# Shaping a nanobody against a Lysinibacillus ATPase

The starting design is a 113-residue nanobody directed at a T2SS/T4P/T4SS family ATPase from Lysinibacillus.

Starting binder: EVQLVESGGGVVQPGGSLRLSCVASRIISSEDFMAWYRQTPGNQRDWLATIASSGRARYADSVKGRFTVSRDNAKNTVYLQMNSLRPEDTALYYCRDLVGDYWGQGTLVTVSS

Target, possibly one domain of the full protein: MQNFESVVERKCEQLLLKAYHFGASDLLLVPESGRYRIYFRKYDKLLQAGELPNNLAERMISFYKFSAALDISERRKPQSGSFQKAMEQDQYAFRVSTLPSVFLKESLIIL

Predicted structure:
Amino acid sequence: MQNFESVVERKCEQLLLKAYHFGASDLLLVPESGRYRIYFRKYDKLLQAGELPNNLAERMISFYKFSAALDISERRKPQSGSFQKAMEQDQYAFRVSTLPSVFLKESLIIL
Amino acid sequence: EVQLVESGGGVVQPGGSLRLSCVASRIISSEDFMAWYRQTPGNQRDWLATIASSGRARYADSVKGRFTVSRDNAKNTVYLQMNSLRPEDTALYYCRDLVGDYWGQGTLVTVSS
Repeated sequence: MQNFESVVERKCEQLLLKAYHFGASDLLLVPESGRYRIYFRKYDKLLQAGELPNNLAERMISFYKFSAALDISERRKPQSGSFQKAMEQDQYAFRVSTLPSVFLKESLIIL
Repeated sequence: EVQLVESGGGVVQPGGSLRLSCVASRIISSEDFMAWYRQTPGNQRDWLATIASSGRARYADSVKGRFTVSRDNAKNTVYLQMNSLRPEDTALYYCRDLVGDYWGQGTLVTVSS
């Protein structure tokens, strides 16, 4: 059916793989003054792992929300859901949480 | 500016089928997720289905197995195939660009018993 993945979908998968290979317990996308920052949590330490332009981050968050069966259009309430994904040779369950921020932006946490 | 235009609504007997279309006037920068909603008078709009640009879809429990969402990205069009229609499916049906937060004007579906 589909012969290629969208750029956004591929970036979502690449970021998740990067967090996985880093050994992060959590992947966070947090809106900060004109952009989003990417954090990995490991051993209760929060490490900055990069940044994204707002429009790309919002598209990626929408894709993670879709994967976890969350309401993509709801940005004012916390939401929580889960999805499963094969990482290399194993199946993993990921929990997605969203937290509202100012100006209808959202933080996203993936465990 | 993006405009979304629904069409295909009409009057149908219970058990019948309709296919709705939603055409975007221009390529939308956040066309990754399109959705269908419906609304009866005095109520909130109810989510029915969401479709990603890849074609993957999710459905509300109330319409699973009866409604199918699809899209033709070359035509900037999203479809809602509605089968086994019931009188309670009577509503104004809307499409929405979920990321850009644009709504269509709606197309009326009446299922008369």

All structures and binding effects here are computed predictions, not experimental findings. Residues are numbered sequentially along each chain, without an antibody scheme.

The binder sits across a target helix and the loop that follows it. F33 in its CDR1 lies against target S62, F63, F66 and I72. In CDR2, T50, A52, R56 and R58 gather around target F66. In CDR3, R96 hydrogen-bonds to target S73, L98 rests on target I72, and V99 makes a backbone hydrogen bond with target R75.

Each mutant is built from, and compared with, the parent sequence, meaning the best design so far.

## 1. A52L and V99Y

The predicted effect of A52L with V99Y on binding is negative. Both replacements add bulk, one against target F66 and the other beside target R75. The mutant has no reliable pose to show which is responsible, and neither is kept.

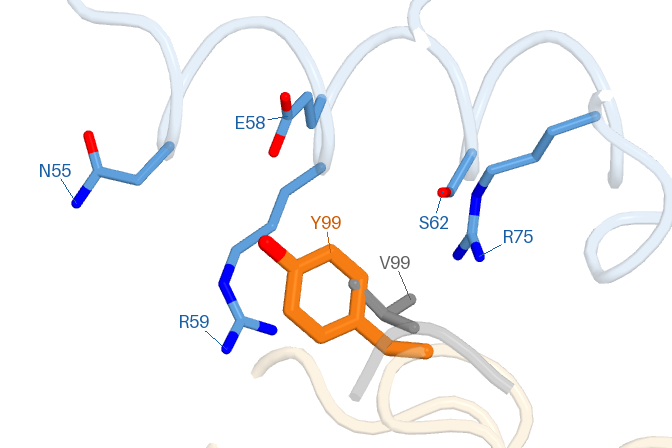
V99Y near target E58, R59, S62 and R75, with the old side chain gray, the new one orange and target residues blue. Throughout, dashed lines are the polar contacts of just the one model drawn; the description keeps to bonds found in a majority of the models.

## 2. F33D

Versus the parent sequence, F33D is predicted to bind worse. The phenylalanine lies in a largely hydrophobic patch that includes target F63, F66 and I72. The aspartate cannot be placed with confidence, but burying a charge there would probably be costly. The parent stands.

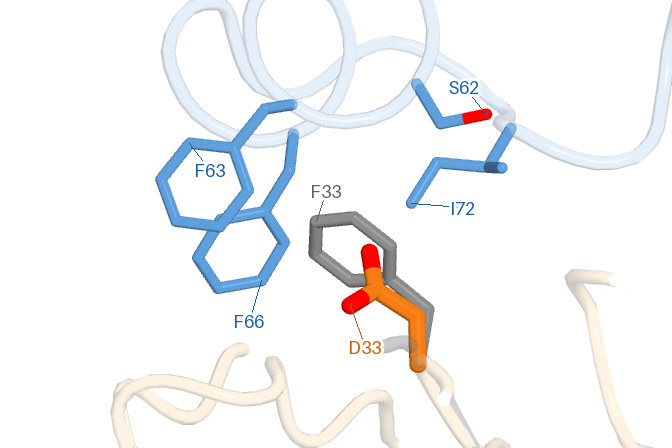
F33D laid onto the parent's pose, with target S62, F63, F66 and I72.

## 3. F33M and L98Y

The binder with F33M and L98Y is expected to bind less avidly than the parent sequence. Both original residues touch target I72. A flexible methionine and a larger tyrosine may fit poorly around it, though the new arrangement is uncertain. The pair is dropped.

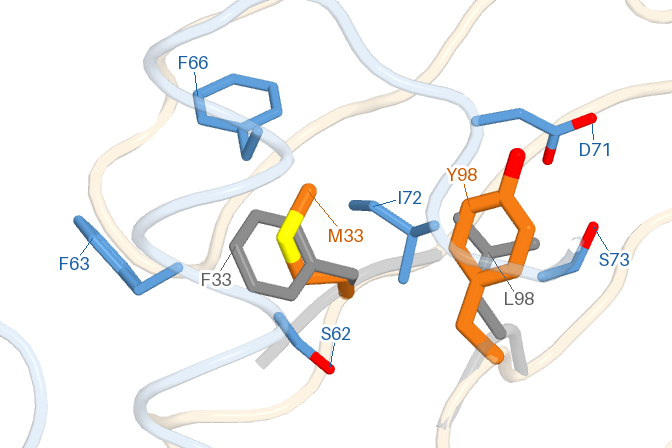
F33M and L98Y laid onto the parent's pose, near target F63, F66 and I72.

## 4. V99Y

In simulations of the complex, the V99Y mutant is predicted to bind about as favorably as the parent sequence. Valine's bond to target R75 involves the backbone, so a different side chain may be tolerated, although the pose is unresolved. By comparison, A52L looks like the liability in mutant 1. The parent is unchanged.

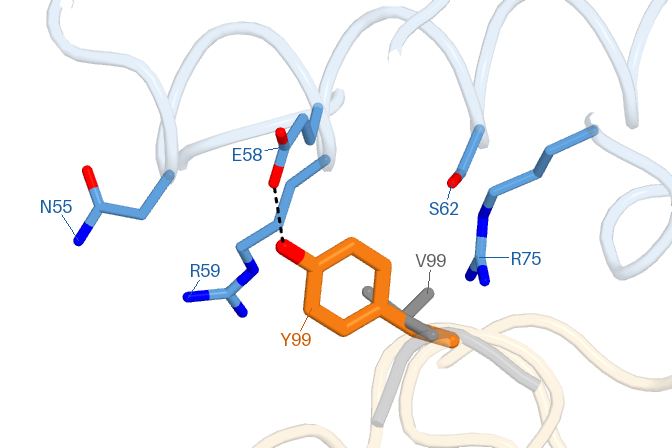
V99Y with target N55, E58, R59, S62 and R75.

## 5. S54I

The predicted binding outcome for S54I, against the parent sequence, is a loss. This CDR2 serine only grazes target Q2 and E9. No dependable pose emerges for the mutant, but a hydrophobic isoleucine may suit those polar neighbors badly. Serine stays.

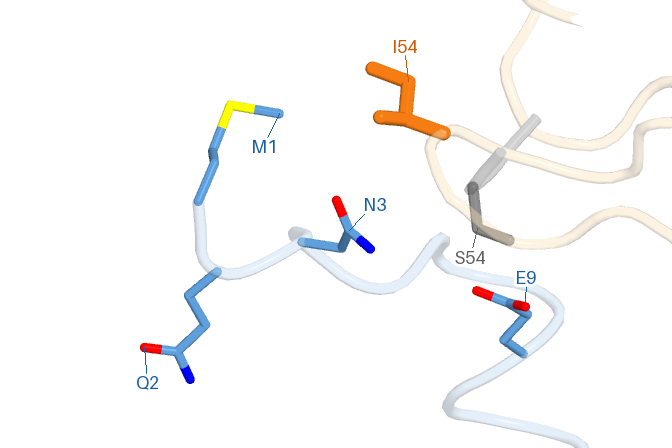
S54I with target M1, Q2, N3 and E9.

## 6. F33P and A52L

The computed effect of F33P with A52L on binding is positive. Proline keeps phenylalanine's contacts with target S62 and I72 but gives up F63 and F66. Leucine covers both of those target rings, whereas alanine reaches only F66.

Since A52L appears unhelpful alongside binder F33, the smaller proline plausibly makes room for it. The credit belongs to the pair, and this mutant becomes the parent sequence.

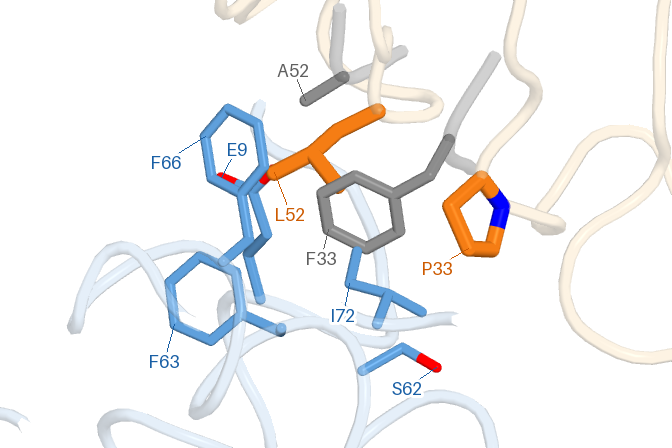
F33P and A52L with target S62, F63, F66 and I72.

## 7. A57W

Versus the parent sequence, A57W is predicted to bind better. Alanine and tryptophan alike only brush target F66 from this CDR2 position, so local contacts do not explain the gain. Elsewhere, binder V99 now leans on target R59, which may reflect an indirect adjustment. W57 is carried forward.

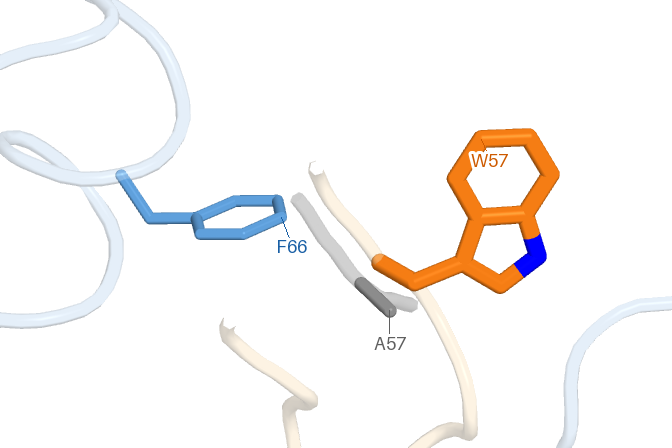
A57W beside target F66.

## 8. D32Q and L98W

The binder with D32Q and L98W is expected to bind far less avidly than the parent sequence. D32 in CDR1 forms a salt bridge with target R59, while binder L98 touches target I72 and makes a backbone hydrogen bond with R75. Glutamine removes the charge and tryptophan may crowd the loop, but without a trustworthy pose either could be responsible. Both are discarded.

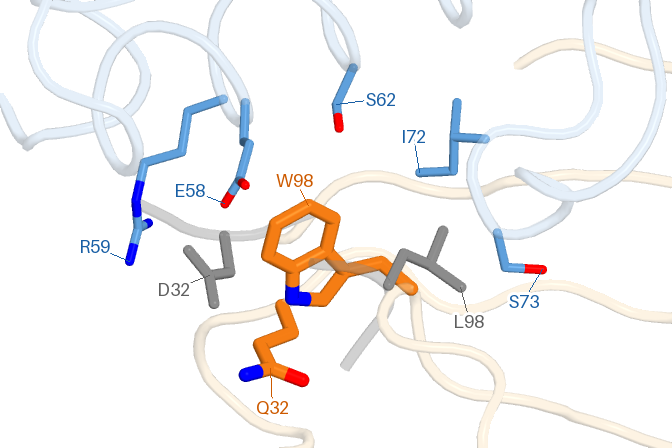
L98W and D32Q with target R59, S62, I72 and S73.

## 9. V99Y

In simulations, V99Y made on the current parent sequence is predicted to bind less favorably than that parent. Tyrosine retains valine's contact with target R59 and adds a hydrogen bond to target E58 and a backbone one to R75. These contacts do not account for the loss, a reminder that extra interactions need not improve a design. Valine remains.

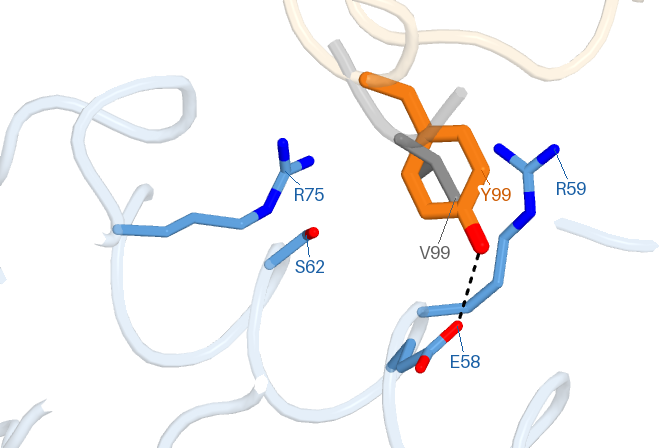
V99Y with target E58, R59, S62 and R75.

## 10. P33L and L52A

The predicted binding outcome for P33L with L52A, against the parent sequence, is a large loss. L33 reaches target S62 and F66 as well as I72, which proline touches in this parent. A52, however, keeps target F66 and loses F63. Bulk at binder position 33 seems a poor substitute for bulk at 52, though the replacements are not separated. Neither is adopted.

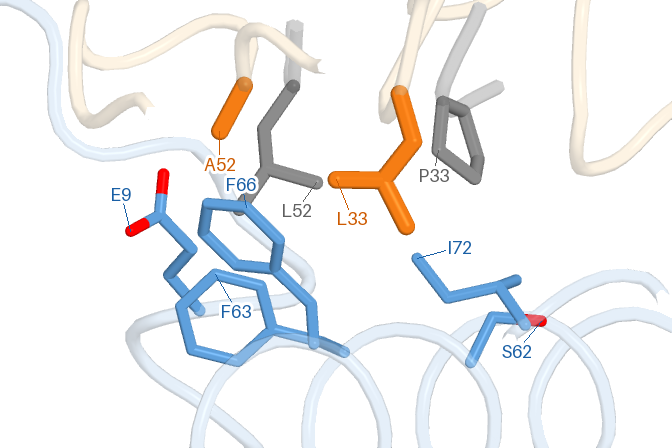
P33L and L52A with target S62, F63, F66 and I72.

## 11. R58L

The modelled effect of R58L on binding is strongly negative. This CDR2 arginine hydrogen-bonds to the backbone of target F66 and S67 and lies against F66 and A69. Leucine's side chain cannot donate such bonds, so the mutant, whose pose is uncertain, probably loses an anchor at the helix end. Arginine is retained.

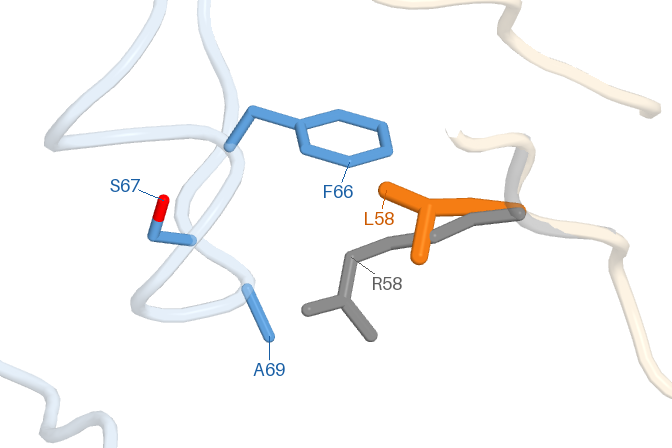
R58L laid onto the parent's pose, with target F66, S67 and A69.

## 12. D101A

Versus the parent sequence, D101A is predicted to bind far worse. This CDR3 aspartate has no persistent target contact, and alanine merely skims target R75, so the contacts leave the result unexplained. Aspartate may support the loop's shape or offer a favorable charge near that arginine. It stays.

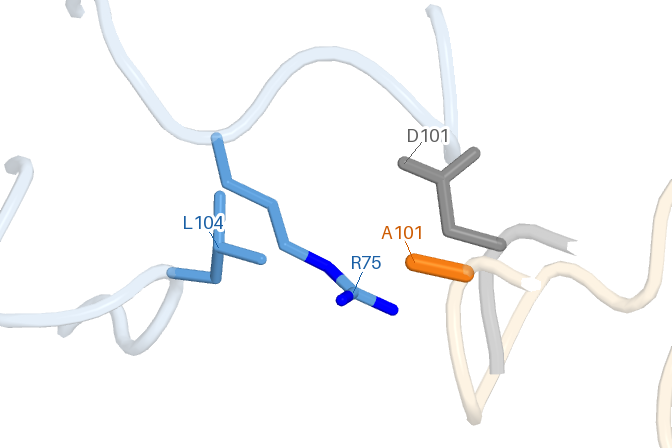
D101A with target R75 and L104.

## 13. S53D and R96Y

The binder with S53D and R96Y is expected to bind far less avidly than the parent sequence. S53 in CDR2 lightly touches target S6, and binder R96 hydrogen-bonds to target S73. Aspartate might be repelled by target E9, and tyrosine might break the hydrogen bond, but no firm pose tests either idea. The parent stands.

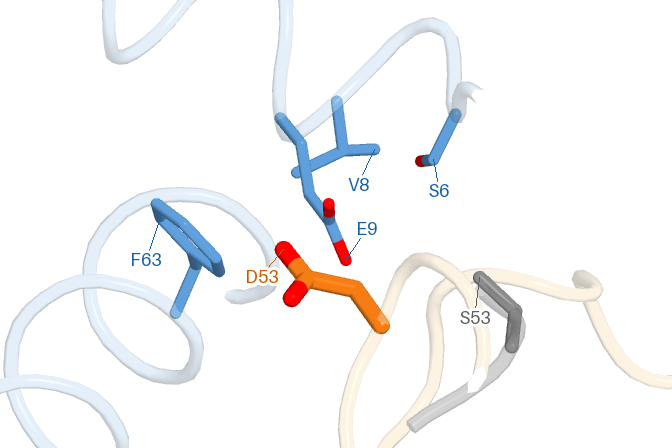
S53D laid onto the parent's pose, with target S6, V8, E9 and F63.

## 14. R56K and V99H

In simulations, the mutant with R56K and V99H is predicted to bind about as favorably as the parent sequence. Lysine preserves arginine's salt bridge to target E9 and its contact with F66, as suits another long, positive side chain. Histidine keeps valine's contact with target R59 and adds E58. The pair is not carried forward.

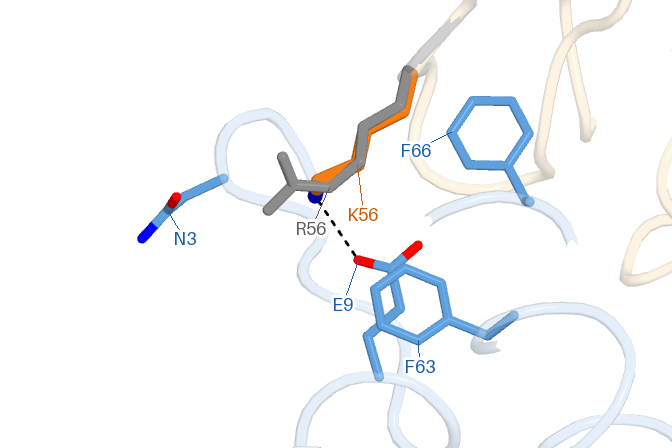
R56K with target N3, E9, F63 and F66.

## 15. L98S and V99Y

The predicted binding outcome for L98S with V99Y, against the parent sequence, is a large gain. Serine still touches target I72 but lacks leucine's backbone bond to target R75. Tyrosine spreads across target R59, S62 and I72, where valine meets only R59.

The binder also shifts. Its framework Y37 now contacts and hydrogen-bonds to target D71, and its Q44 hydrogen-bonds to target K77. It gives up the salt bridge from D32 to target R59, and hydrogen bonds from S54 to target E9 and from R58 to the target F66 backbone.

V99Y alone is unfavorable on this same parent, so the small serine probably lets the ring settle differently. L98S is untested alone. Both replacements enter the parent sequence.

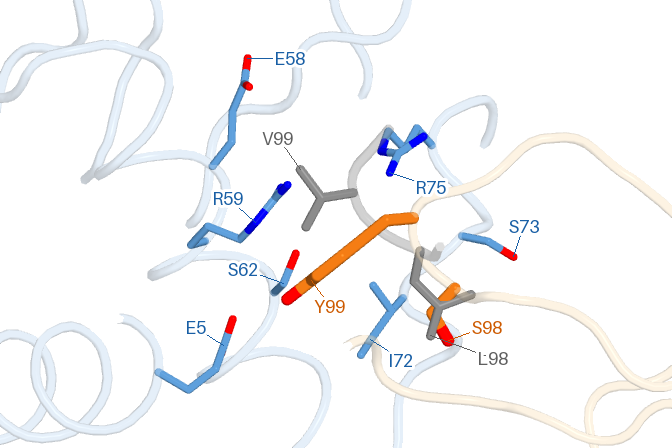
V99Y and L98S with target R59, S62, I72 and R75.

## 16. Y99I

The computed effect of Y99I on binding is strongly negative. Isoleucine keeps target R59 but loses S62 and I72, and the return of binder D32's salt bridge to target R59 does not compensate. The ring's reach appears important in this pose, and tyrosine is kept.

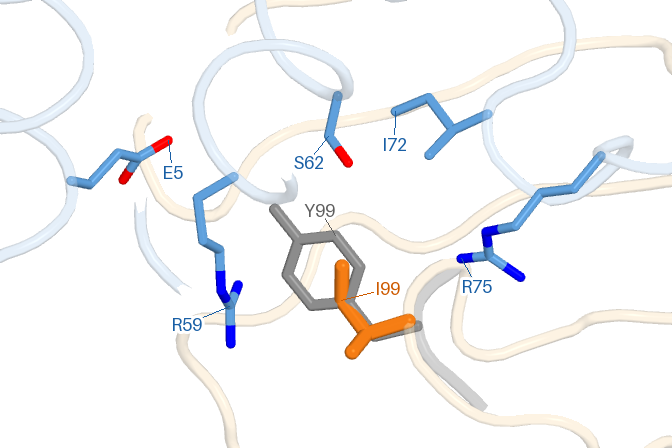
Y99I with target R59, S62, I72 and R75.

## 17. W57S and R96W

Versus the parent sequence, W57S with R96W is predicted to bind worse. Binder position 57 still only grazes target F66. W96 adds target I72 to arginine's contact with S73. Binder Y37 gains a hydrogen bond to the target S73 backbone, binder W103 touches that serine, and binder D32 again pairs with target R59.

However, binder S98 loses target I72, and Y99 loses target R59 and I72. W96 may displace these neighbors, although removing W57 could also contribute. Neither replacement is kept.

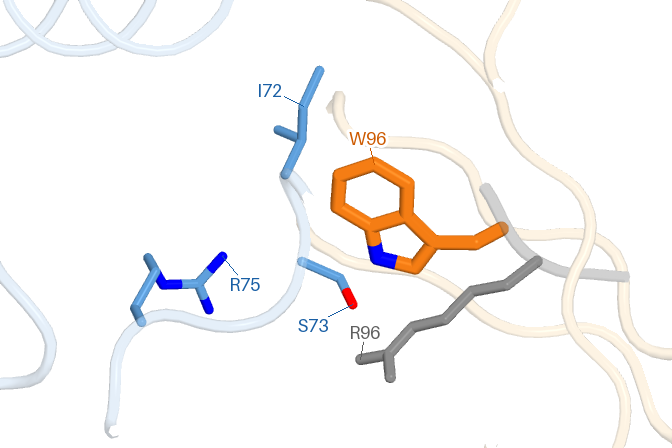
R96W with target I72, S73 and R75.

## What this target wants from a binder

The best design is mutant 15, carrying F33P, A52L, A57W, L98S and V99Y. It is predicted to bind far better than the start, with a confidently modelled interface.

Final binder: EVQLVESGGGVVQPGGSLRLSCVASRIISSEDPMAWYRQTPGNQRDWLATILSSGRWRYADSVKGRFTVSRDNAKNTVYLQMNSLRPEDTALYYCRDSYGDYWGQGTLVTVSS

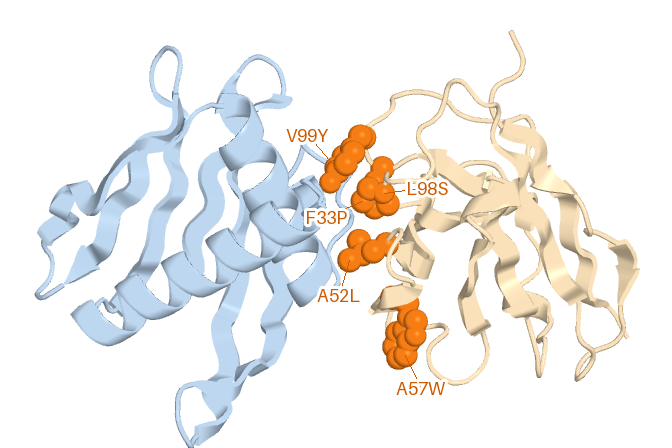
The whole final complex, with the target pale blue, the binder pale orange and side chains that differ from the start as orange spheres.

The predictions favor hydrophobic cover for target F63, F66 and I72, supplied by pairs of small and larger side chains. Compact P33 meets target I72 while L52 covers both phenylalanines, helped by T50 at target F66. Small S98 accompanies aromatic Y99, which spans target R59, S62 and I72.

Around this core, they favor arginine at binder position 58 for the helix-end backbone, and a positive side chain at 56 for target E9. Binder R96 rests on target S73, while framework Y37 and Q44 supply hydrogen bonds to target D71, S73 and K77. Binder W57 and D101 are favored for reasons their contacts do not reveal.

They disfavor aspartate at binder position 33, isoleucine at 54 or 99, leucine at 58 and alanine at 101. Aromatic residues at 96 or 98 also fare poorly, though they appear only in double mutants. Above all, the predictions favor added bulk at 52 and 99 only when a neighboring side chain shrinks with it.